# Substitutions in a nanobody designed against a *Massilia* DUF4936 family protein

Target, a DUF4936 family protein from *Massilia*, possibly a single domain of it: MFDLYVYYKVRDENADALEMYLRIMQAEVGAATGVYGEIRHRPESKDGLRTWMEIYPGAGEGFEAALKAAVQEAGILPLIEDARHAEVFVEPEPCA

Starting nanobody, numbered sequentially along its chain: QVQLVESGGGLAKPGGSLRLSCVATGTIFPIRSMGWYRQAPGKDRELVAEIKFNQPPKYADSVKGRFTISRDDAKNAVYLQMSDLKSEDTAVYYCNIKTKTLTGRSVDRDDYWGQGTRVTVSS

All structures and all judgments of binding were computed rather than measured.

## Step 1: Val107Arg

Val107Arg in the binder's CDR3 brought a large predicted loss of binding. Valine had rested against the target's helical Ile24, Ala27 and Glu28. Arginine gave no reliable pose, suggesting that a long, charged side chain fitted poorly even beside an acid.

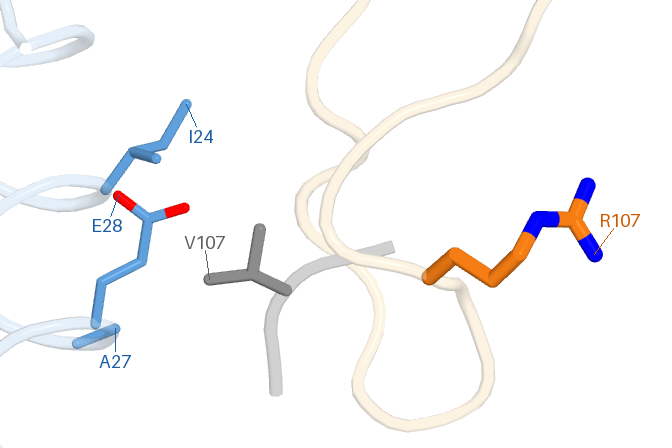
Val107Arg overlaid on the earlier pose near target Ile24, Ala27 and Glu28, with the old side chain gray, the new orange and the target blue. These views use one predicted model apiece and draw its polar contacts as dashes; only those that persist from model to model count as bonds in the text.

## Step 2: Val107Tyr

The binder was next changed by Val107Tyr, and predicted binding was severely impaired. Again the complex could not be modelled with confidence. The ring was probably too bulky for valine's place against the target helix.

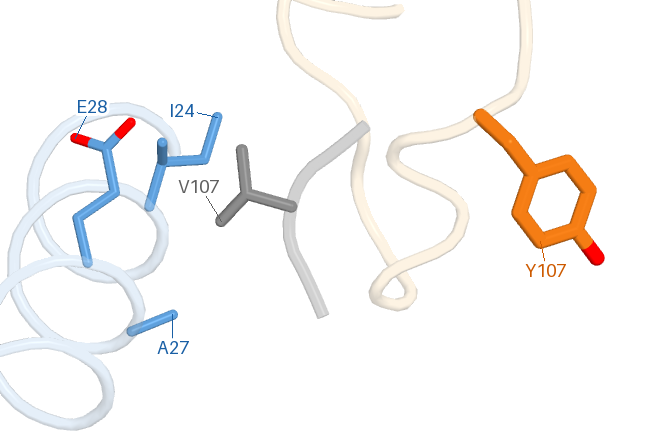
Val107Tyr overlaid on the earlier pose beside target Ile24, Ala27 and Glu28.

## Step 3: Phe53Ile

For Phe53Ile in CDR2, the computed verdict was neutral. Phenylalanine had touched target Tyr21, Gly75 and Leu79; isoleucine no longer reached Leu79. The aromatic ring seemed dispensable, but with nothing gained, the starting design remained the baseline.

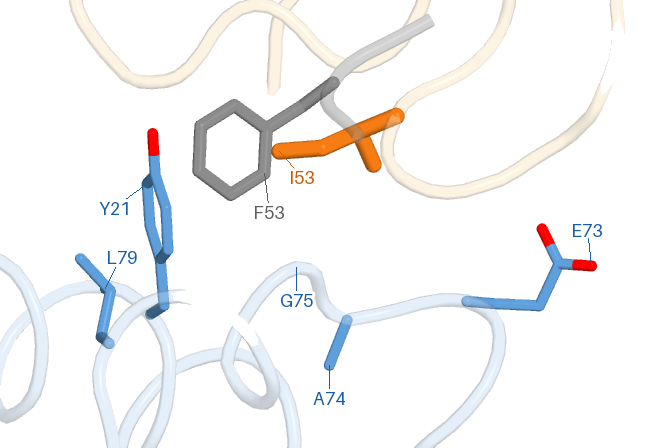
Phe53Ile among target Tyr21, Gly75 and Leu79.

## Step 4: Phe53Glu

Phe53Glu made no real difference to predicted binding. Glutamate found no lasting partner, binder Pro30 lost target Met20, and binder Asn54 lost both its contact with target Pro78 and its hydrogen bond to the Gly75 backbone. The contacts do not explain this tolerance. Phenylalanine stayed.

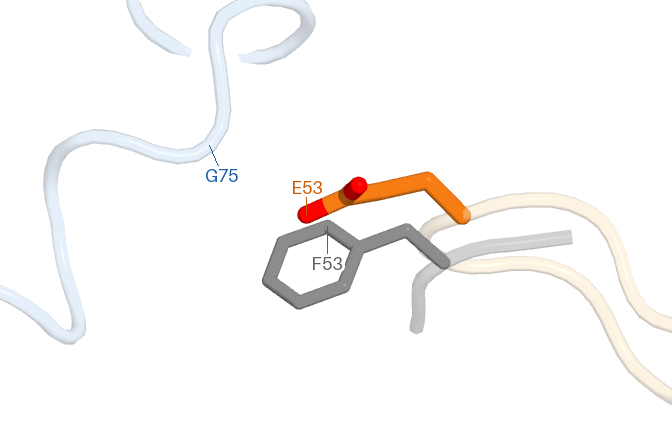
Phe53Glu near target Gly75, with the old binder superposed on the new pose.

## Step 5: Ile31Lys

With Ile31Lys in CDR1, predicted binding fell sharply. Isoleucine had only grazed target Tyr21, yet the variant yielded no dependable pose. A long, positively charged side chain may have been hard to accommodate beside that ring.

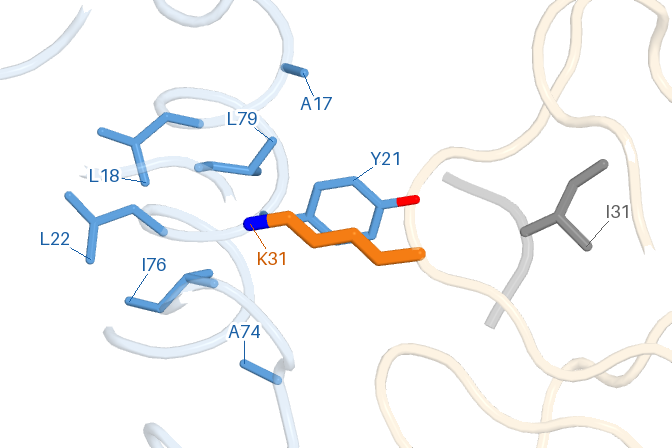
Ile31Lys overlaid on the earlier pose near target Leu18, Tyr21, Leu22 and Leu79.

## Step 6: Arg105Phe

The computed verdict on Arg105Phe in CDR3 was unfavorable. Arginine had lain against Tyr36 in a target loop, whereas phenylalanine left the pose uncertain. Arginine's flexibility or charge may have suited that ring better than another aromatic group did.

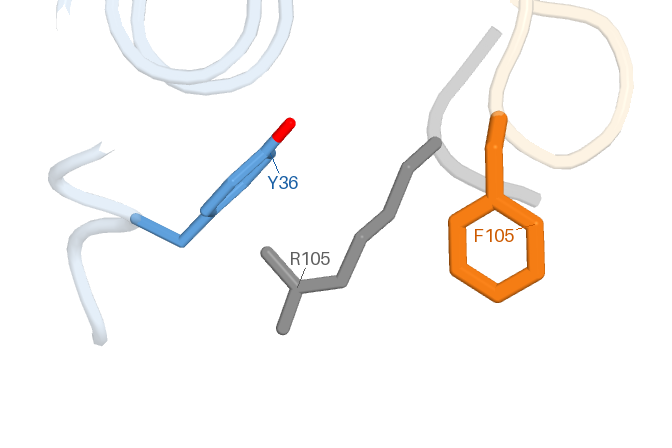
Arg105Phe beside target Tyr36.

## Step 7: Phe29Gly and Val107Ala

Phe29Gly with Val107Ala produced a large predicted loss, and no credible pose. Phe29 in CDR1 had merely brushed target Met20, while Val107 had sat against the target helix. That made the valine the likelier cause, though this pair could not separate them.

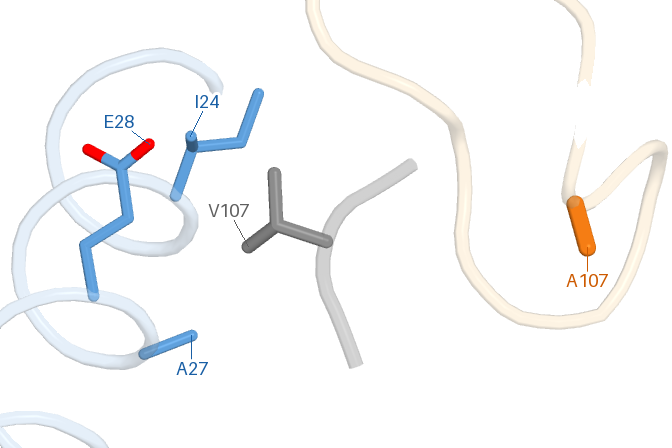
Val107Ala overlaid on the earlier pose by target Ile24, Ala27 and Glu28.

## Step 8: Phe29Met

Phe29Met had no net effect on predicted binding and was not adopted. The faint contact with target Met20 disappeared, as did binder Asn54's hydrogen bond to target Gly75. Neither appeared essential.

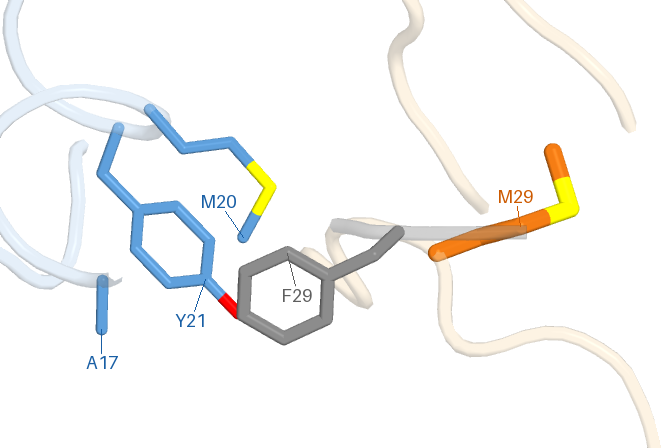
Phe29Met near target Ala17, Met20 and Tyr21.

## Step 9: Lys52Arg and Arg109Lys

For Lys52Arg with Arg109Lys, the prediction was strongly unfavorable. Lys52 in CDR2 had been just within reach of target Glu73, and Arg109 in CDR3 had formed a salt bridge with target Glu28. Both charges were conserved, yet no convincing pose emerged, so side-chain geometry presumably mattered at one or both sites.

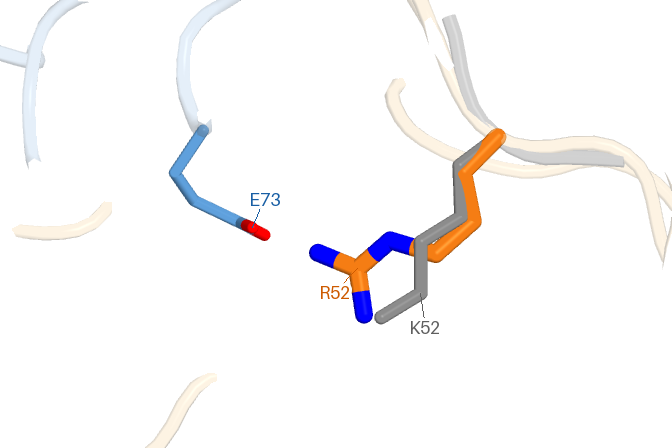
Lys52Arg overlaid on the earlier pose beside target Glu73.

## Step 10: Phe53Leu and Val107Glu

Phe53Leu with Val107Glu caused a steep predicted loss, leaving no reliable pose. Since binder position 53 had tolerated quite different residues, I suspect the glutamate, which would have placed a negative charge beside target Glu28.

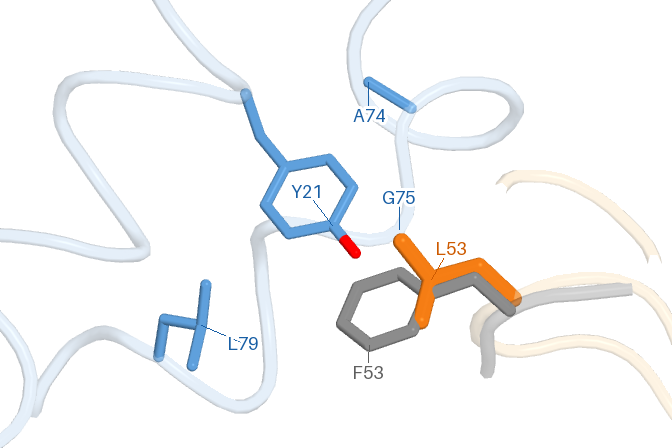
Phe53Leu overlaid on the earlier pose among target Tyr21, Gly75 and Leu79.

## Step 11: Lys100Tyr

The binder was changed by Lys100Tyr in CDR3, and predicted binding was greatly enhanced. Lysine had touched target Ile24 and formed a salt bridge with Glu28. Tyrosine gave up Glu28 and settled against Tyr21 and Ile24, while the backbone of binder Ile31 gained a hydrogen bond to Tyr21.

Covering this hydrophobic patch was apparently worth more than the ion pair, perhaps because binder Arg109 already paired with Glu28. This variant became the baseline.

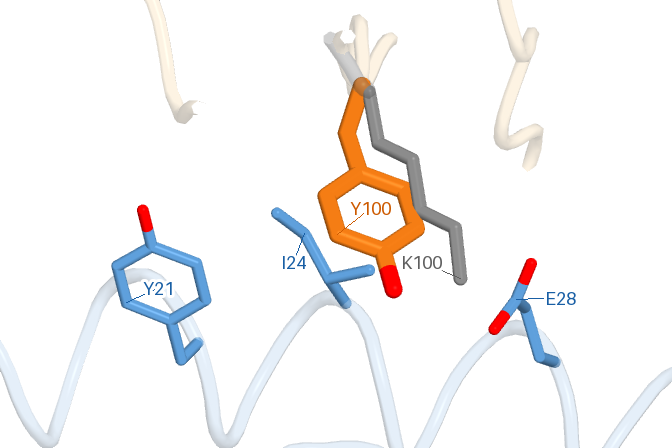
Lys100Tyr with target Tyr21, Ile24 and Glu28.

## Step 12: Val107Ala

On the new baseline, Val107Ala alone was computed to be strongly unfavorable. Valine had pressed against target Ile24 and Glu28; alanine only skimmed Ile24 and Ala27, and binder Tyr100 lost target Tyr21. Alanine seemed too small to seat the loop, which could also account for step 7.

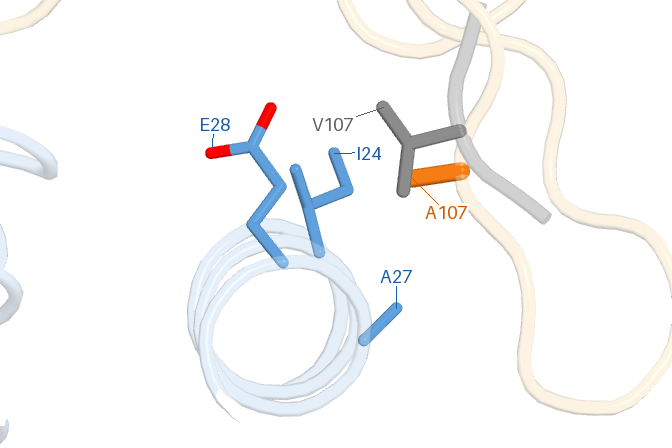
Val107Ala facing target Ile24, Ala27 and Glu28.

## Step 13: Arg32Lys

Arg32Lys in CDR1 left predicted binding essentially unchanged. Neither side chain engaged the target consistently. Binder Tyr100 lost target Tyr21 here too, so that contact alone could not explain the outcomes. Arginine was retained.

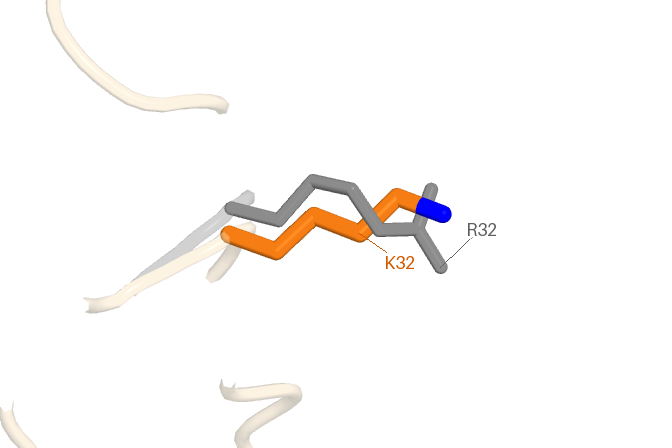
Arg32Lys, with no target residue close enough to draw.

## Step 14: Phe53Trp and Leu102Asp

After Phe53Trp and Leu102Asp, predicted binding was badly impaired and the pose unresolved. Leu102 in CDR3 had rested on target Arg23 and Ile24, and aspartate would have removed that nonpolar cover. Tryptophan may also have crowded phenylalanine's site by target Tyr21, Gly75 and Leu79.

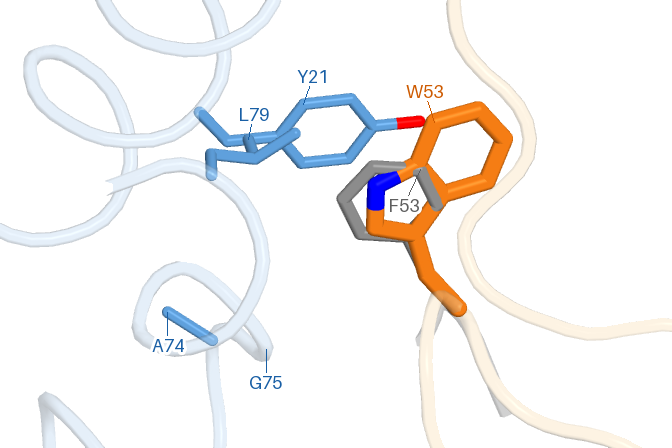
Phe53Trp overlaid on the earlier pose near target Tyr21, Gly75 and Leu79.

## Step 15: Ile31Glu and Lys52Ile

The computed verdict on Ile31Glu with Lys52Ile was unfavorable. Glutamate kept the backbone hydrogen bond to target Tyr21 and also bonded to it through its side chain. Isoleucine, however, abolished the salt bridge that Lys52 made with target Glu73 in this baseline. Either that loss or the new charge could have been responsible.

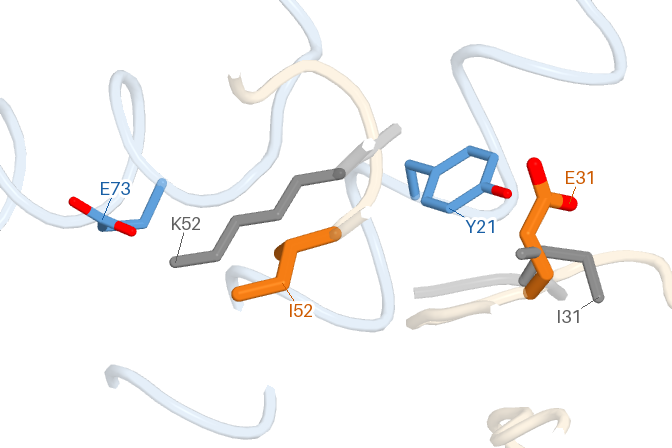
Ile31Glu and Lys52Ile with target Tyr21 and Glu73.

## Step 16: Ile28Leu and Phe29Gly

Ile28Leu with Phe29Gly, both in CDR1, gave a predicted gain. Neither position held a stable target contact before or after, though binder Val107 shifted from target Ile24 to Ala27. The contacts offer no clear explanation; glycine may have let CDR1 relax. Both substitutions entered the baseline.

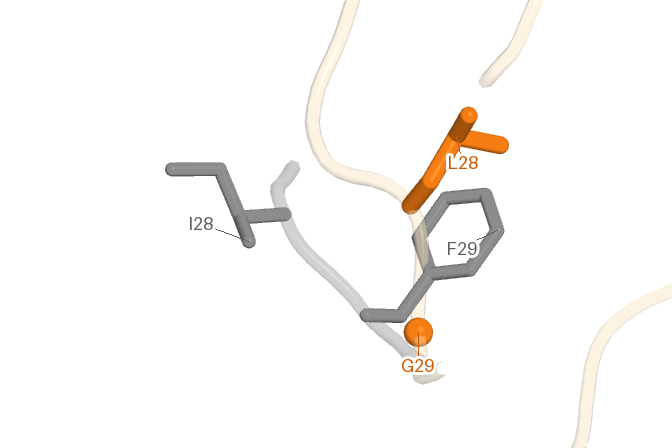
Ile28Leu and Phe29Gly, with no target residue near enough to show.

## Step 17: Ile31Pro and Tyr100Lys

Ile31Pro with Tyr100Lys impaired predicted binding. Proline preserved the backbone hydrogen bond to target Tyr21, while lysine traded Tyr21 for its former salt bridge with Glu28. Binder Pro30 and Leu102 both lost target Ile24, and Val107 moved back to it from Ala27. This agreed with step 11, although proline may have contributed.

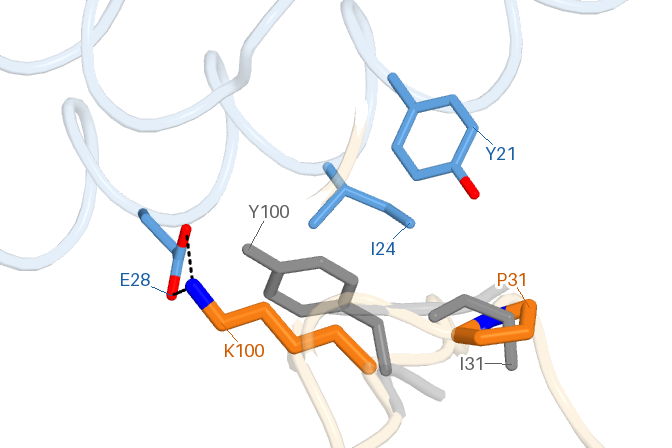
Ile31Pro and Tyr100Lys with target Tyr21, Ile24 and Glu28.

## Step 18: Pro30Leu and Arg109Leu

For Pro30Leu in CDR1 with Arg109Leu, the prediction was unfavorable. Leu30 kept proline's contacts with target Met20 and Tyr21 but not Ile24, and Leu109 forfeited the Glu28 salt bridge. Binder Val107 again exchanged Ala27 for Ile24. Losing either proline's rigidity or the ion pair could explain the decline.

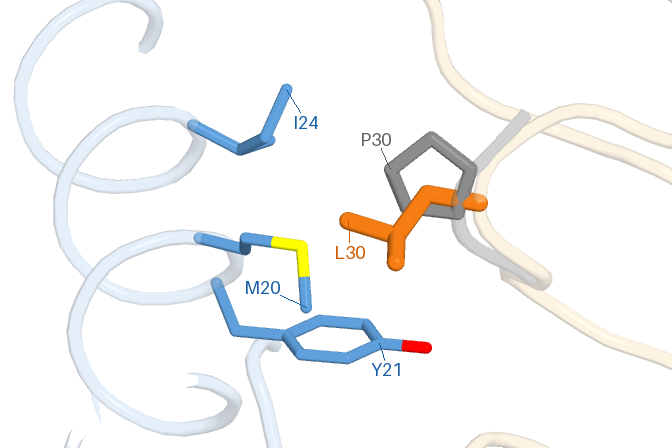
Pro30Leu against target Met20, Tyr21 and Ile24.

## Step 19: Asn54Met and Leu102Glu

Asn54Met in CDR2 with Leu102Glu brought a large predicted loss. Methionine touched target Pro78 and Leu79 but lacked asparagine's hydrogen bond to Gly75. Glutamate came away from target Arg23 and Ile24, despite the arginine's opposite charge.

The wider interface rearranged: binder Lys52 and Gln55 released target Glu73, and binder Arg105 left Tyr36. New contacts from binder Tyr100 to Glu28, Val107 to Ile24 and Arg109 to Glu73 did not compensate. As in step 14, an acid at position 102 was a plausible but unproven cause.

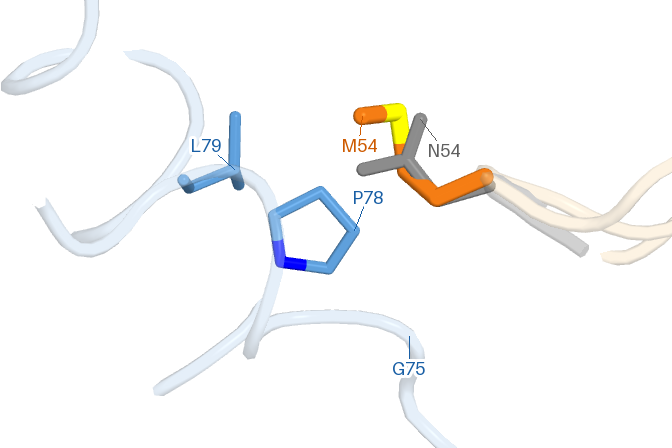
Asn54Met beside target Gly75, Pro78 and Leu79.

## What the predictions favor for this target

The best design came from step 16 and carried Ile28Leu, Phe29Gly and Lys100Tyr. It was predicted to bind far better than the starting nanobody, with moderate confidence in the modelled interface.

Final sequence: QVQLVESGGGLAKPGGSLRLSCVATGTLGPIRSMGWYRQAPGKDRELVAEIKFNQPPKYADSVKGRFTISRDDAKNAVYLQMSDLKSEDTAVYYCNIKTYTLTGRSVDRDDYWGQGTRVTVSS

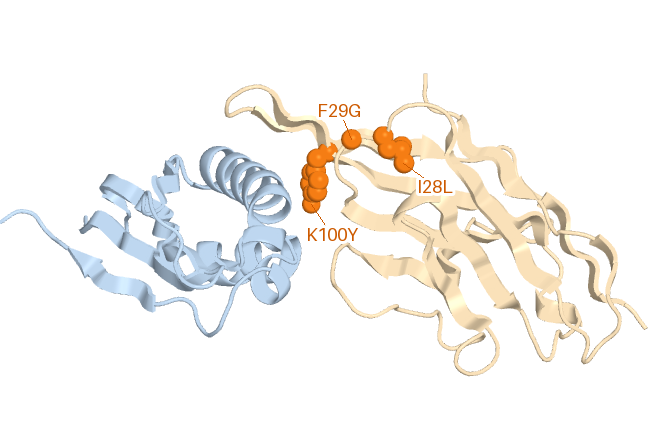
The final complex, with the target pale blue, the binder pale orange and side chains that differ from the start as orange spheres.

The predictions favor hydrophobic cover on the target helix running from Met20 to Glu28. Tyrosine at binder position 100, against target Tyr21 and Ile24, gave the clearest gain. Position 107 wanted valine's compact, nonpolar shape, since smaller, bulkier and charged replacements all fared badly. Binder Pro30 and Leu102 completed the patch, though they were only altered in pairs of substitutions.

Around that patch, the models favor keeping binder Lys52 opposite target Glu73, Arg109 opposite Glu28 and Arg105 on Tyr36; only the last was tested alone. Hydrogen bonds ran from the binder's Ile31 backbone to target Tyr21, and from binder Asn54 and Gln55 to the target backbone at Gly75 and at Gln72 and Glu73, respectively. Binder positions 29, 32 and 53 allowed some latitude.

The predictions argue against lysine at binder position 31, phenylalanine at 105 and, less certainly, acids at 102. They also caution against choosing a charged residue merely because an opposite charge lies nearby on this helix.